Biochemist: The target is a bacterial UPF0033 domain-containing protein: MSETNDQKNILPDAEIDLGEMGCGDLIIALMKALKLLKDGQVMKVRSLDSGAQADIPSWCRMRGHVFLAGPCGENNEYYYIKKGGCT

The starting nanobody, numbered sequentially, is: ELQLVESGGGLVQAGGSLTVSCAASGFPVGKNDMGWSRQAPGKERELVAAISSRGRITYADTVKGRFTISRDNAKNTLYLQMNSLKPEDTAMYYCAKYERVGTVLLHYWGQGTQVTVSG

Backbone model:
């Protein structure tokens, strides 16, 4: 289910609130946001999109980023990504 | 290379004053949207004050009249002057740079500086 206890110690370098943004718009926003980070930096993402639980981990695998945790938080709305190198 | 370094935190008695500073590098503070957020133990990070590139200032209701955000473009530094401090102001204070990503904002943060208000 959730890994919230293990992930409370993750200190993000950046945070973005995508709200209800879904599907392609969500992925485009993540792509643009991660381009602004350095390799190894952590981004905390808030998403209310029901597809984010599947889409964010899959996108991280495809792009070579590290999916650290999520969904977590009181409303299962937070995700943590560590920027990896390009693939 | 973007960098934000906070300093000036410490222990202060209730009713006291403290100024925290954020030295920025890699971009001009005066031409960017900047702010301060804080995170108390067991709580989410919350906005305290923001200043836009054009100089528009916004404060959280809980700090209005007590806190003042300002910047010194020559020193490329952002400030938060905190007066009439209360124990509930105890938190790690983070400098933030806001970056547009389409229709939303990405928040970059520094490491934070601890402010502890006793009494």
């Amino acid at each position: 289910m959730s890994e919230t206890n293990d992930q409370k110690n993750i200190l993000p370098d950046a945070e973005i609130d995508l709200g209800e943004m879904g599907c392609g718009d969500l992925i485009i926003a993540l792509m643009k946001a991660l381009k602004l980070l350095k390799d190894g930096q952590v981004m905390k993402v808030r998403s209310l999109d029901s597809g984010a639980q599947a889409d964010i981990p899959s996108w991280c695998r495809m792009r070579g980023h590290v999916f650290l945790a999520g969904p977590c938080g009181e409303n299962n709305e937070y995700y943590y990504i560590k920027k990896g190198g390009c693939t | 290379e973007l960098q934000l370094v906070e300093s000036g935190g410490g222990l202060v008695q209730a009713g006291g004053s403290l100024t925290v500073s954020c030295a920025a590098s890699g971009f001009p503070v005066g031409k960017n949207d900047m702010g301060w957020s804080r995170q108390a133990p067991g709580k989410e990070r919350e906005l305290v004050a923001a200043i836009s590139s054009r100089g528009r200032i916004t404060y959280a209701d809980t700090v209005k009249g007590r806190f003042t955000i300002s910047r010194d473009n020559a020193k490329n530094t952002l400030y938060l002057q905190m007066n009439s401090l209360k124990p509930e102001d105890t938190a790690m204070y983070y400098c933030a740079k806001y970056e547009r990503v389409g229709t939303v904002l990405l928040h970059y943060w520094g490491q934070g500086t601890q402010v502890t208000v006793s009494g």

Structural biologist: All structures and shifts in binding here are computed predictions, unconfirmed by measurement.

Biochemist: In the binder's CDR3 loop, Val104 contacts target Ile16, Leu105 grazes target residues 15–17, and Tyr108 meets target Leu36 and Leu37. Is Val104 to Phe, Leu105 to Ala and Tyr108 to His a predicted improvement?

Structural biologist: No, a step backward. No reliable pose emerges to explain why.

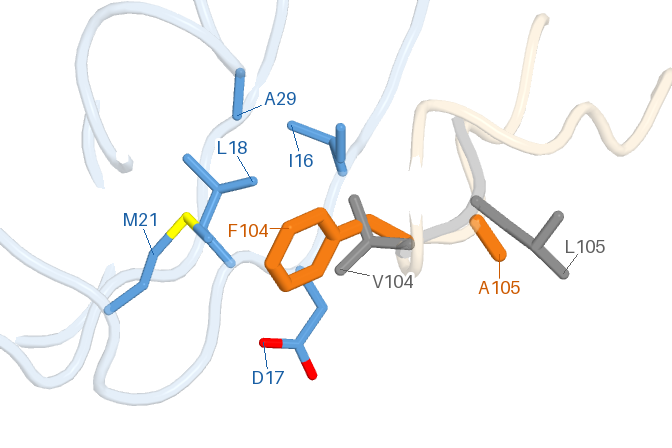
Val104 to Phe and Leu105 to Ala near target Ile16 and Asp17, with old side chains gray, new ones orange and target residues blue. In every panel, a dashed line is a polar contact in that particular model; the text follows the consensus of the predictions, so the two can differ.

Biochemist: Binder Val101 nestles among target Ile16, Ala29, Lys32 and Ala33. True or false: Val101 to Gln costs binding.

Structural biologist: False; predicted binding is retained. The binder shifts, bringing Gln101 to target Leu36, and new contacts elsewhere may compensate.

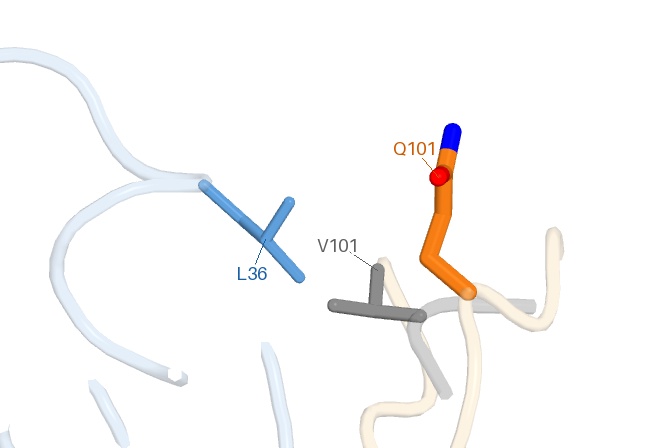
Val101 to Gln by target Leu36, with the old binder overlaid on the new pose.

Biochemist: Binder Leu106 contacts target Ala14, Ile16, Leu36 and Met43. Might Leu106 to Phe, with Val101 to Met and Tyr108 to Trp, bind more poorly?

Structural biologist: Yes, far poorer binding is expected. The pose is uncertain, but three enlarged side chains may crowd the interface.

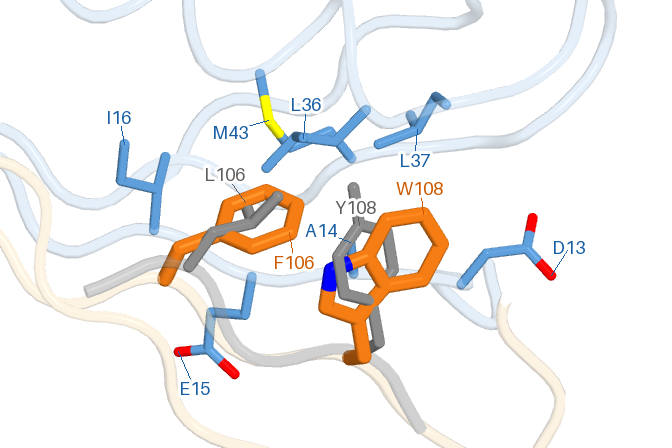
Leu106 to Phe and Tyr108 to Trp near target Ile16, Leu36 and Leu37.

Biochemist: In that same patch, is Leu106 to Pro tolerated?

Structural biologist: No, predicted affinity falls sharply, with no dependable pose. Proline probably distorts the backbone where binder His107 pairs with target Glu15.

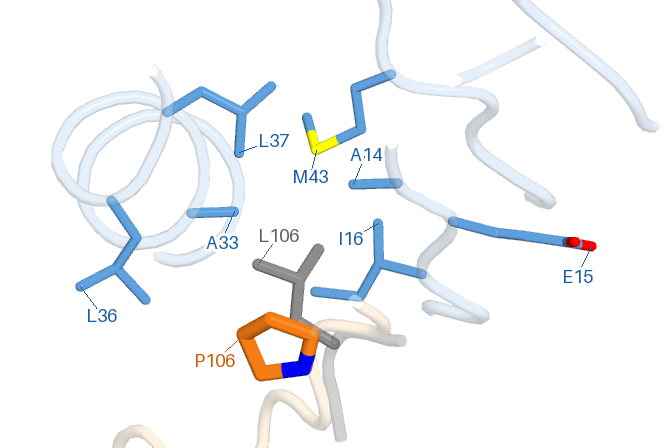
Leu106 to Pro, placed on the earlier pose, near target Ile16 and Leu36.

Biochemist: Binder Thr103 grazes target Met21. Does Thr103 to Trp, with Val104 to Tyr and Tyr108 to Leu, gain affinity?

Structural biologist: No, predicted affinity is about unchanged. Tyr104 reaches target Ile16, Leu18 and Met21, perhaps offsetting Leu108's sparse packing. Trp103 finds no steady partner.

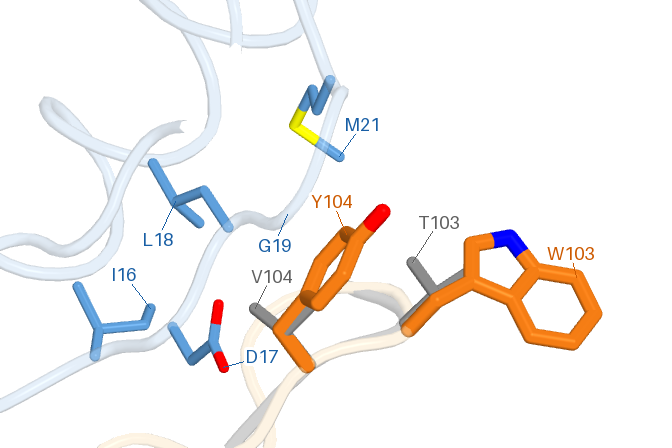
Val104 to Tyr and Thr103 to Trp near target Ile16, Leu18 and Met21.

Biochemist: Binder His107 shares a backbone hydrogen bond with target Glu15. Is His107 to Tyr, with Leu105 to Asp and Leu106 to Ile, a predicted improvement?

Structural biologist: No, roughly equal. Tyr107 keeps that bond, Asp105 pairs with the backbone of target Asp17, and Ile106 contacts target Ile16 and Ala33. Lost packing at binder positions 99 and 101 may cancel any gain.

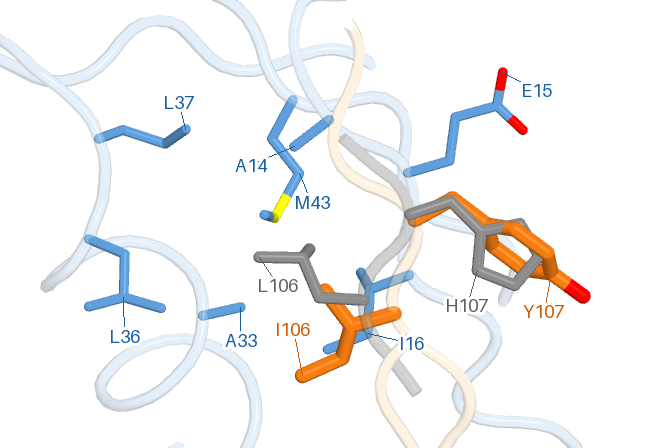
Leu106 to Ile and His107 to Tyr near target Glu15, Ile16 and Ala33.

Biochemist: True or false: Leu105 to Val, Leu106 to Phe and Tyr108 to His, replacing two partners of target Leu36, cost binding.

Structural biologist: False; modelled binding holds, in a different pose. Val105 pairs with target Glu15, Phe106 contacts target Ala14, Leu36 and Leu37, and His108 has no stable contact. Repositioning may accommodate the phenyl ring.

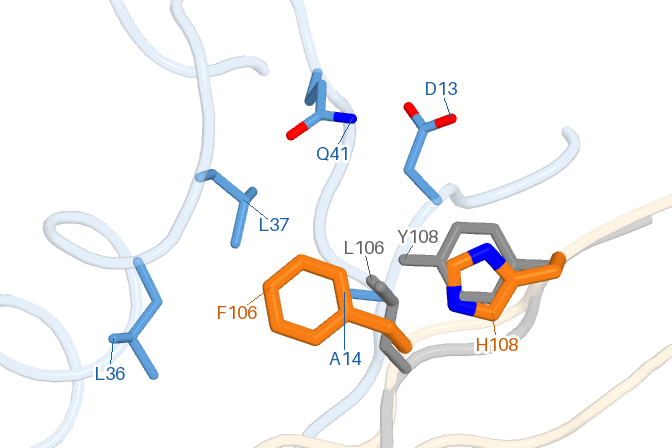
Leu106 to Phe and Tyr108 to His near target Leu36 and Leu37, with the old binder overlaid on the new pose.

Biochemist: Binder Glu99 rests against target Leu36. Might Glu99 to Val, with Val101 to Gly and Val104 to Phe, bind more poorly?

Structural biologist: No, similar binding is expected. Val99 keeps that contact and Gly101 disengages, but Phe104 covers target Ile16, Leu18 and Ala29, plausibly replacing the lost packing.

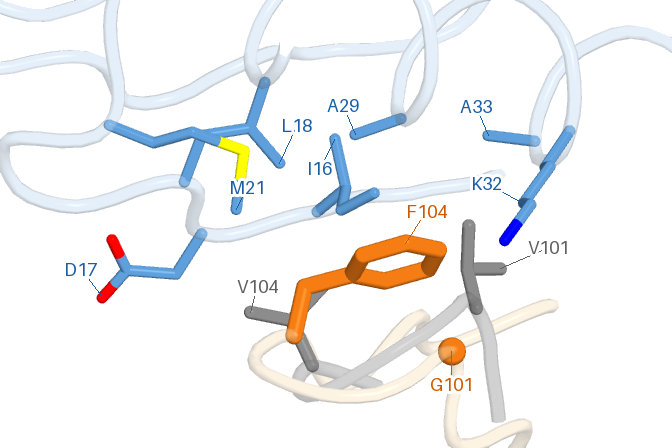
Val104 to Phe and Val101 to Gly near target Ile16, Leu18 and Ala29.

Biochemist: Is Leu105 to His tolerated, where leucine only brushes the target strand?

Structural biologist: Yes, with predicted affinity about unchanged. The pose shifts and His105 bonds to target Glu15 backbone to backbone, which probably asks little of the side chain.

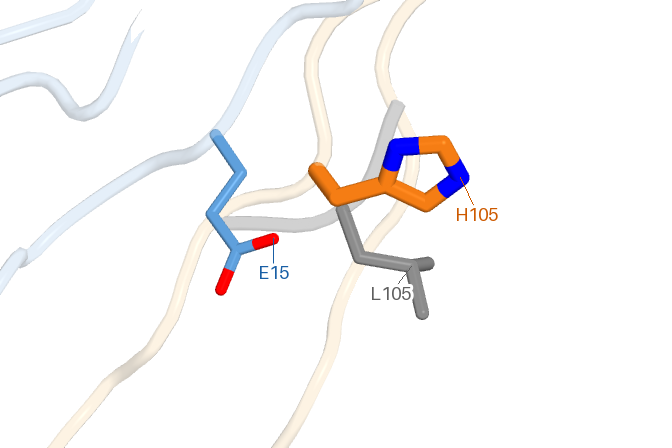
Leu105 to His by target Glu15, with the old binder overlaid on the new pose.

Biochemist: Do Thr103 to Arg, Val104 to Ala and His107 to Ala, beside target Met21, Ile16 and Glu15 respectively, gain affinity over the starting design?

Structural biologist: Yes, predicted affinity improves, making this the current lead. Those contacts persist, and binder framework Arg45 gains a salt bridge to target Glu15. Trimming residue 107 might make room for it, though no single change can be credited.

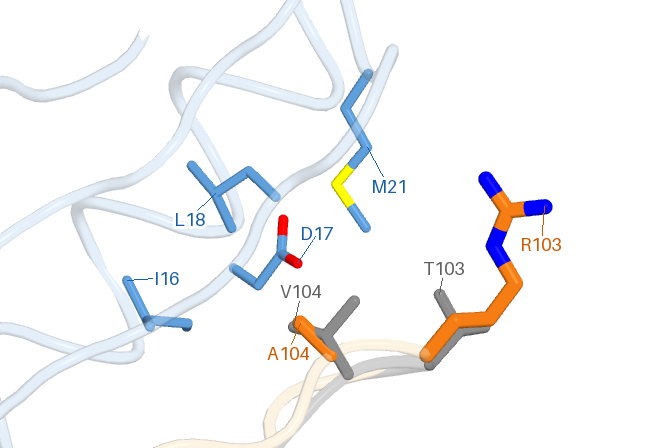
Val104 to Ala and Thr103 to Arg near target Ile16 and Met21.

Biochemist: Binder Val101 and Leu106 both touch target Ile16, and Ala107 pairs with target Glu15. Do Val101 to Trp, Leu106 to Asn and Ala107 to Arg improve on the current lead?

Structural biologist: No, a large predicted step backward. Trp101 adds target Leu18, Asn106 bonds to the backbone of target Asp17, and Arg107 forms a salt bridge with target Glu15. A polar amide in the hydrophobic patch may cost more than these provide.

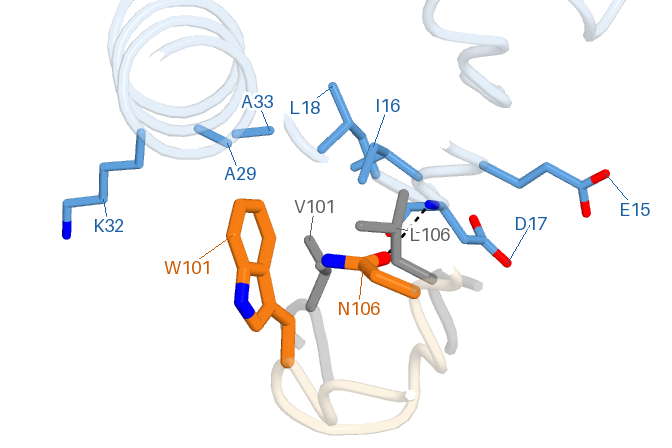
Val101 to Trp and Leu106 to Asn near target Ile16 and Asp17, with the old binder overlaid on the new pose.

Biochemist: Binder Lys31, in CDR1, has no lasting target contact. True or false: Lys31 to Asp costs binding.

Structural biologist: False; predicted binding is retained. Aspartate also finds no partner, so the charge reversal is probably too distant to matter.

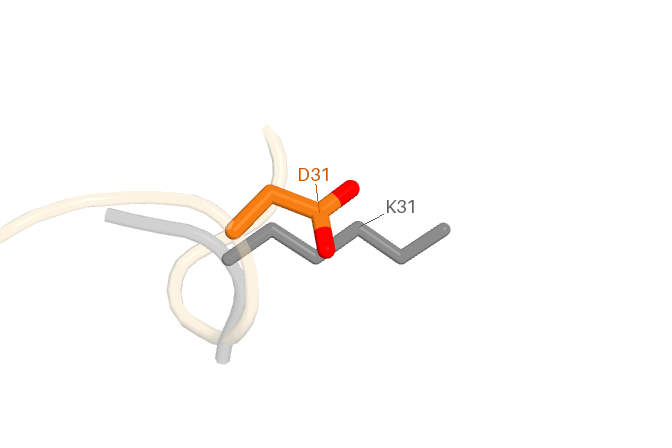
Lys31 to Asp, with no target residue close enough to draw.

Biochemist: Binder Val29 also lacks a steady partner. Might Val29 to Ile, with Val101 to Ile against the target helix and Leu105 to Gln skimming its strand, bind more poorly?

Structural biologist: No, better binding is expected, and this becomes the current lead. Ile101 contacts target Ile16, Ala29 and Lys32, while Ile29 and Gln105 add no contacts. Binder Leu106 gains target Ala33, although Arg45 loses its salt bridge. Snugger hydrophobic packing may help, but the changes are not separated.

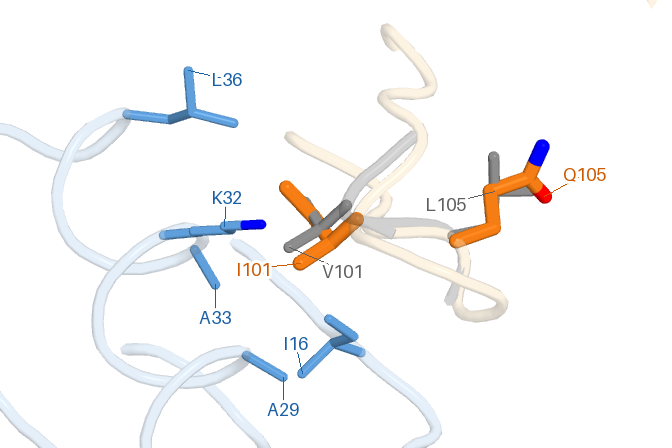
Val101 to Ile and Leu105 to Gln, with target Ile16, Ala29 and Lys32.

Biochemist: Is Glu99 to Tyr, against target Leu36, tolerated?

Structural biologist: Yes, and predicted affinity even improves, so it joins the current lead. Tyr99 touches the same leucine, and an aromatic ring likely suits that nonpolar surface better than a carboxylate does.

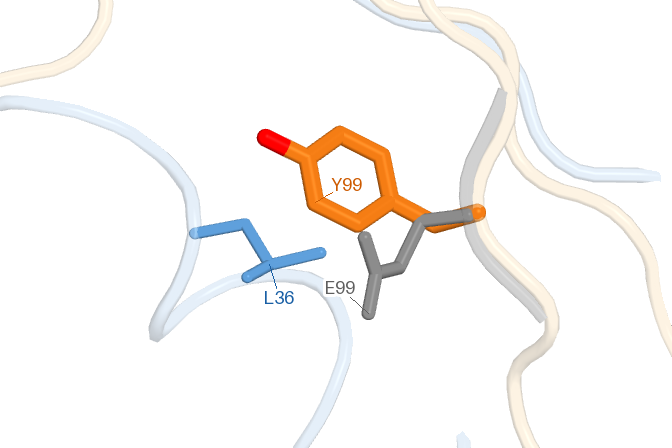
Glu99 to Tyr beside target Leu36.

Biochemist: Binder Tyr108 now contacts target Leu37 and hydrogen-bonds to target Gln41. Does Tyr108 to Glu, with Ile101 to Arg and Ala107 to Tyr, gain affinity?

Structural biologist: No, predicted affinity drops greatly. In a shifted pose, Arg101 moves to target Leu36, Tyr107 pairs with target Asp13, and Glu108 loses contact. The new charges probably suit the hydrophobic surface poorly.

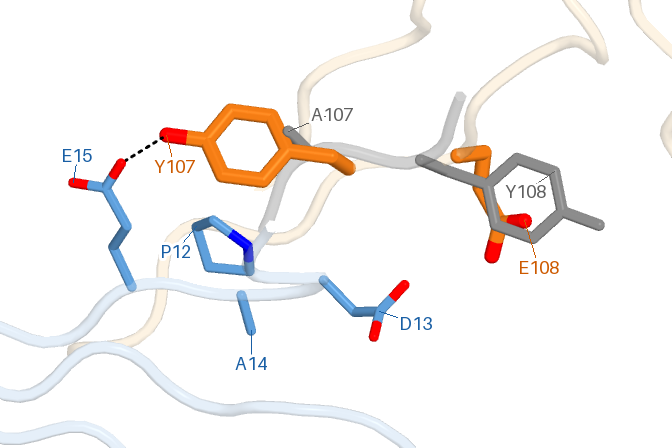
Ala107 to Tyr and Tyr108 to Glu near target Asp13 and Glu15, with the old binder overlaid on the new pose.

Biochemist: Binder Arg103 only brushes target Met21 and Asp25. Is Arg103 to Tyr a predicted improvement?

Structural biologist: No, a large step backward, although Tyr103 lies against target Met21. The contacts don't explain it; losing a positive charge near target Asp25 is one possibility.

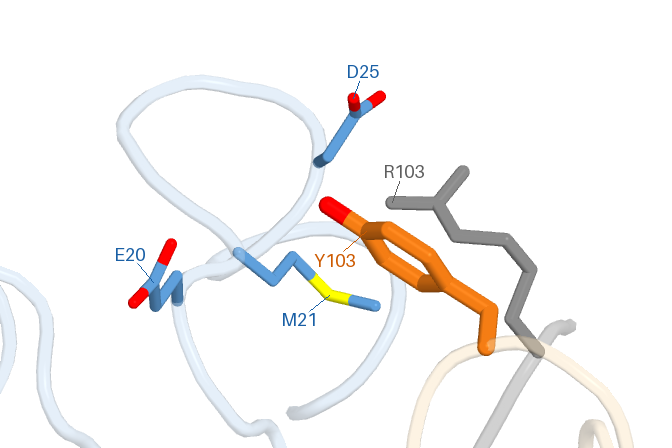
Arg103 to Tyr near target Glu20, Met21 and Asp25.

Biochemist: True or false: Tyr99 to Leu, Ile101 to Phe and Leu106 to Trp, all at contacts with the target helix, cost binding.

Structural biologist: True, predicted binding weakens. Leu99 scarcely reaches target Leu36, Phe101 leaves target Ile16 to lie along the helix, and Trp106 keeps leucine's partners. The larger rings may fit less well.

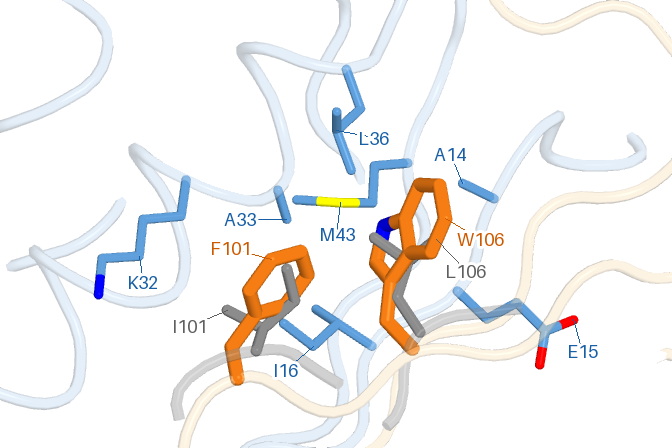
Leu106 to Trp and Ile101 to Phe near target Ile16, Ala33 and Leu36.

Biochemist: Binder Leu106 sits among target Ala14, Ile16, Ala33 and Leu36. Might Leu106 to Trp alone bind more poorly?

Structural biologist: Yes, far poorer binding is expected. Trp106 keeps those partners, but binder Ile101 loses target Ile16, suggesting that the bulky indole displaces its neighbor.

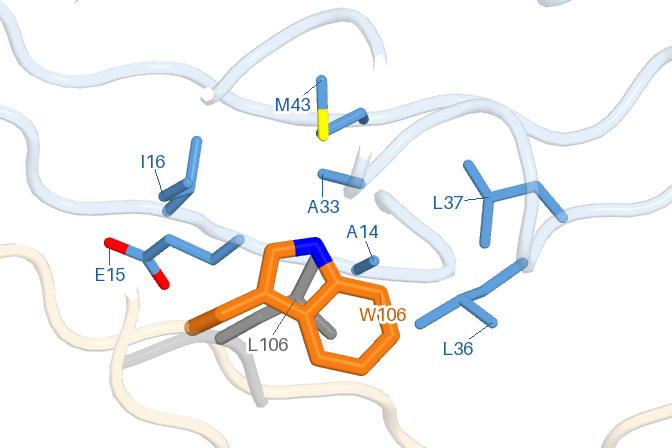
Leu106 to Trp among target Ala14, Ile16, Ala33 and Leu36.

Biochemist: Is Ala107 to Ser tolerated, where the backbone pairs with target Glu15?

Structural biologist: Yes, with predicted affinity about unchanged. The bond persists, presumably because it needs no particular side chain. The current lead stays.

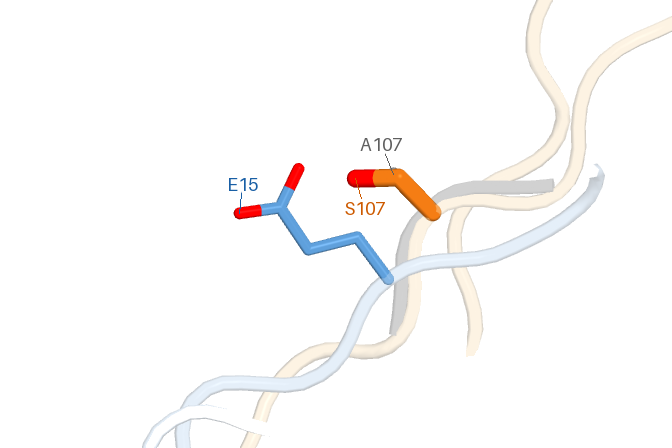
Ala107 to Ser beside target Glu15.

Biochemist: Which design is best overall?

Structural biologist: It carries Val29 to Ile, Glu99 to Tyr, Val101 to Ile, Thr103 to Arg, Val104 to Ala, Leu105 to Gln and His107 to Ala. Its interface is confidently modelled, and it is predicted to bind far better than the start: ELQLVESGGGLVQAGGSLTVSCAASGFPIGKNDMGWSRQAPGKERELVAAISSRGRITYADTVKGRFTISRDNAKNTLYLQMNSLKPEDTAMYYCAKYYRIGRAQLAYWGQGTQVTVSG

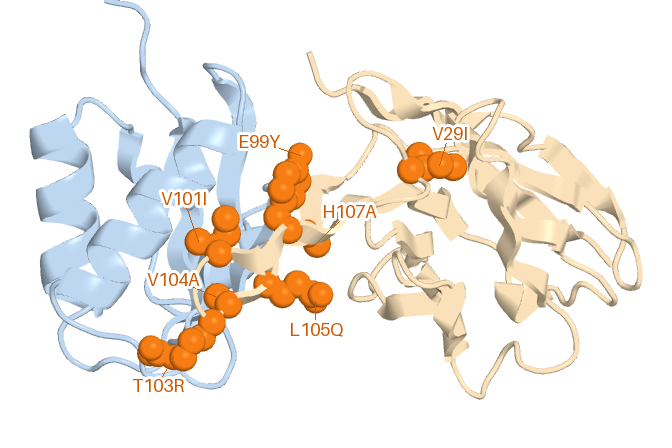
The final complex, with the target pale blue, the binder pale orange and changed side chains as orange spheres.

Biochemist: What does this target want from a binder?

Structural biologist: The predictions favor backbone pairing along its strand, from binder Ala107 to target Glu15 and binder Trp109 to target Asp13. Between that strand and the helix, they favor medium aliphatic side chains at binder positions 101 and 106, flanked by Tyr99 on target Leu36 and Tyr108 on target Leu37 and Gln41. In the binder, alanine suffices at 104, position 105 is permissive, and arginine is much preferred to tyrosine at 103. The predictions argue against proline or tryptophan at 106 and, less certainly because the changes came in groups, against asparagine there or charges at 101 and 108.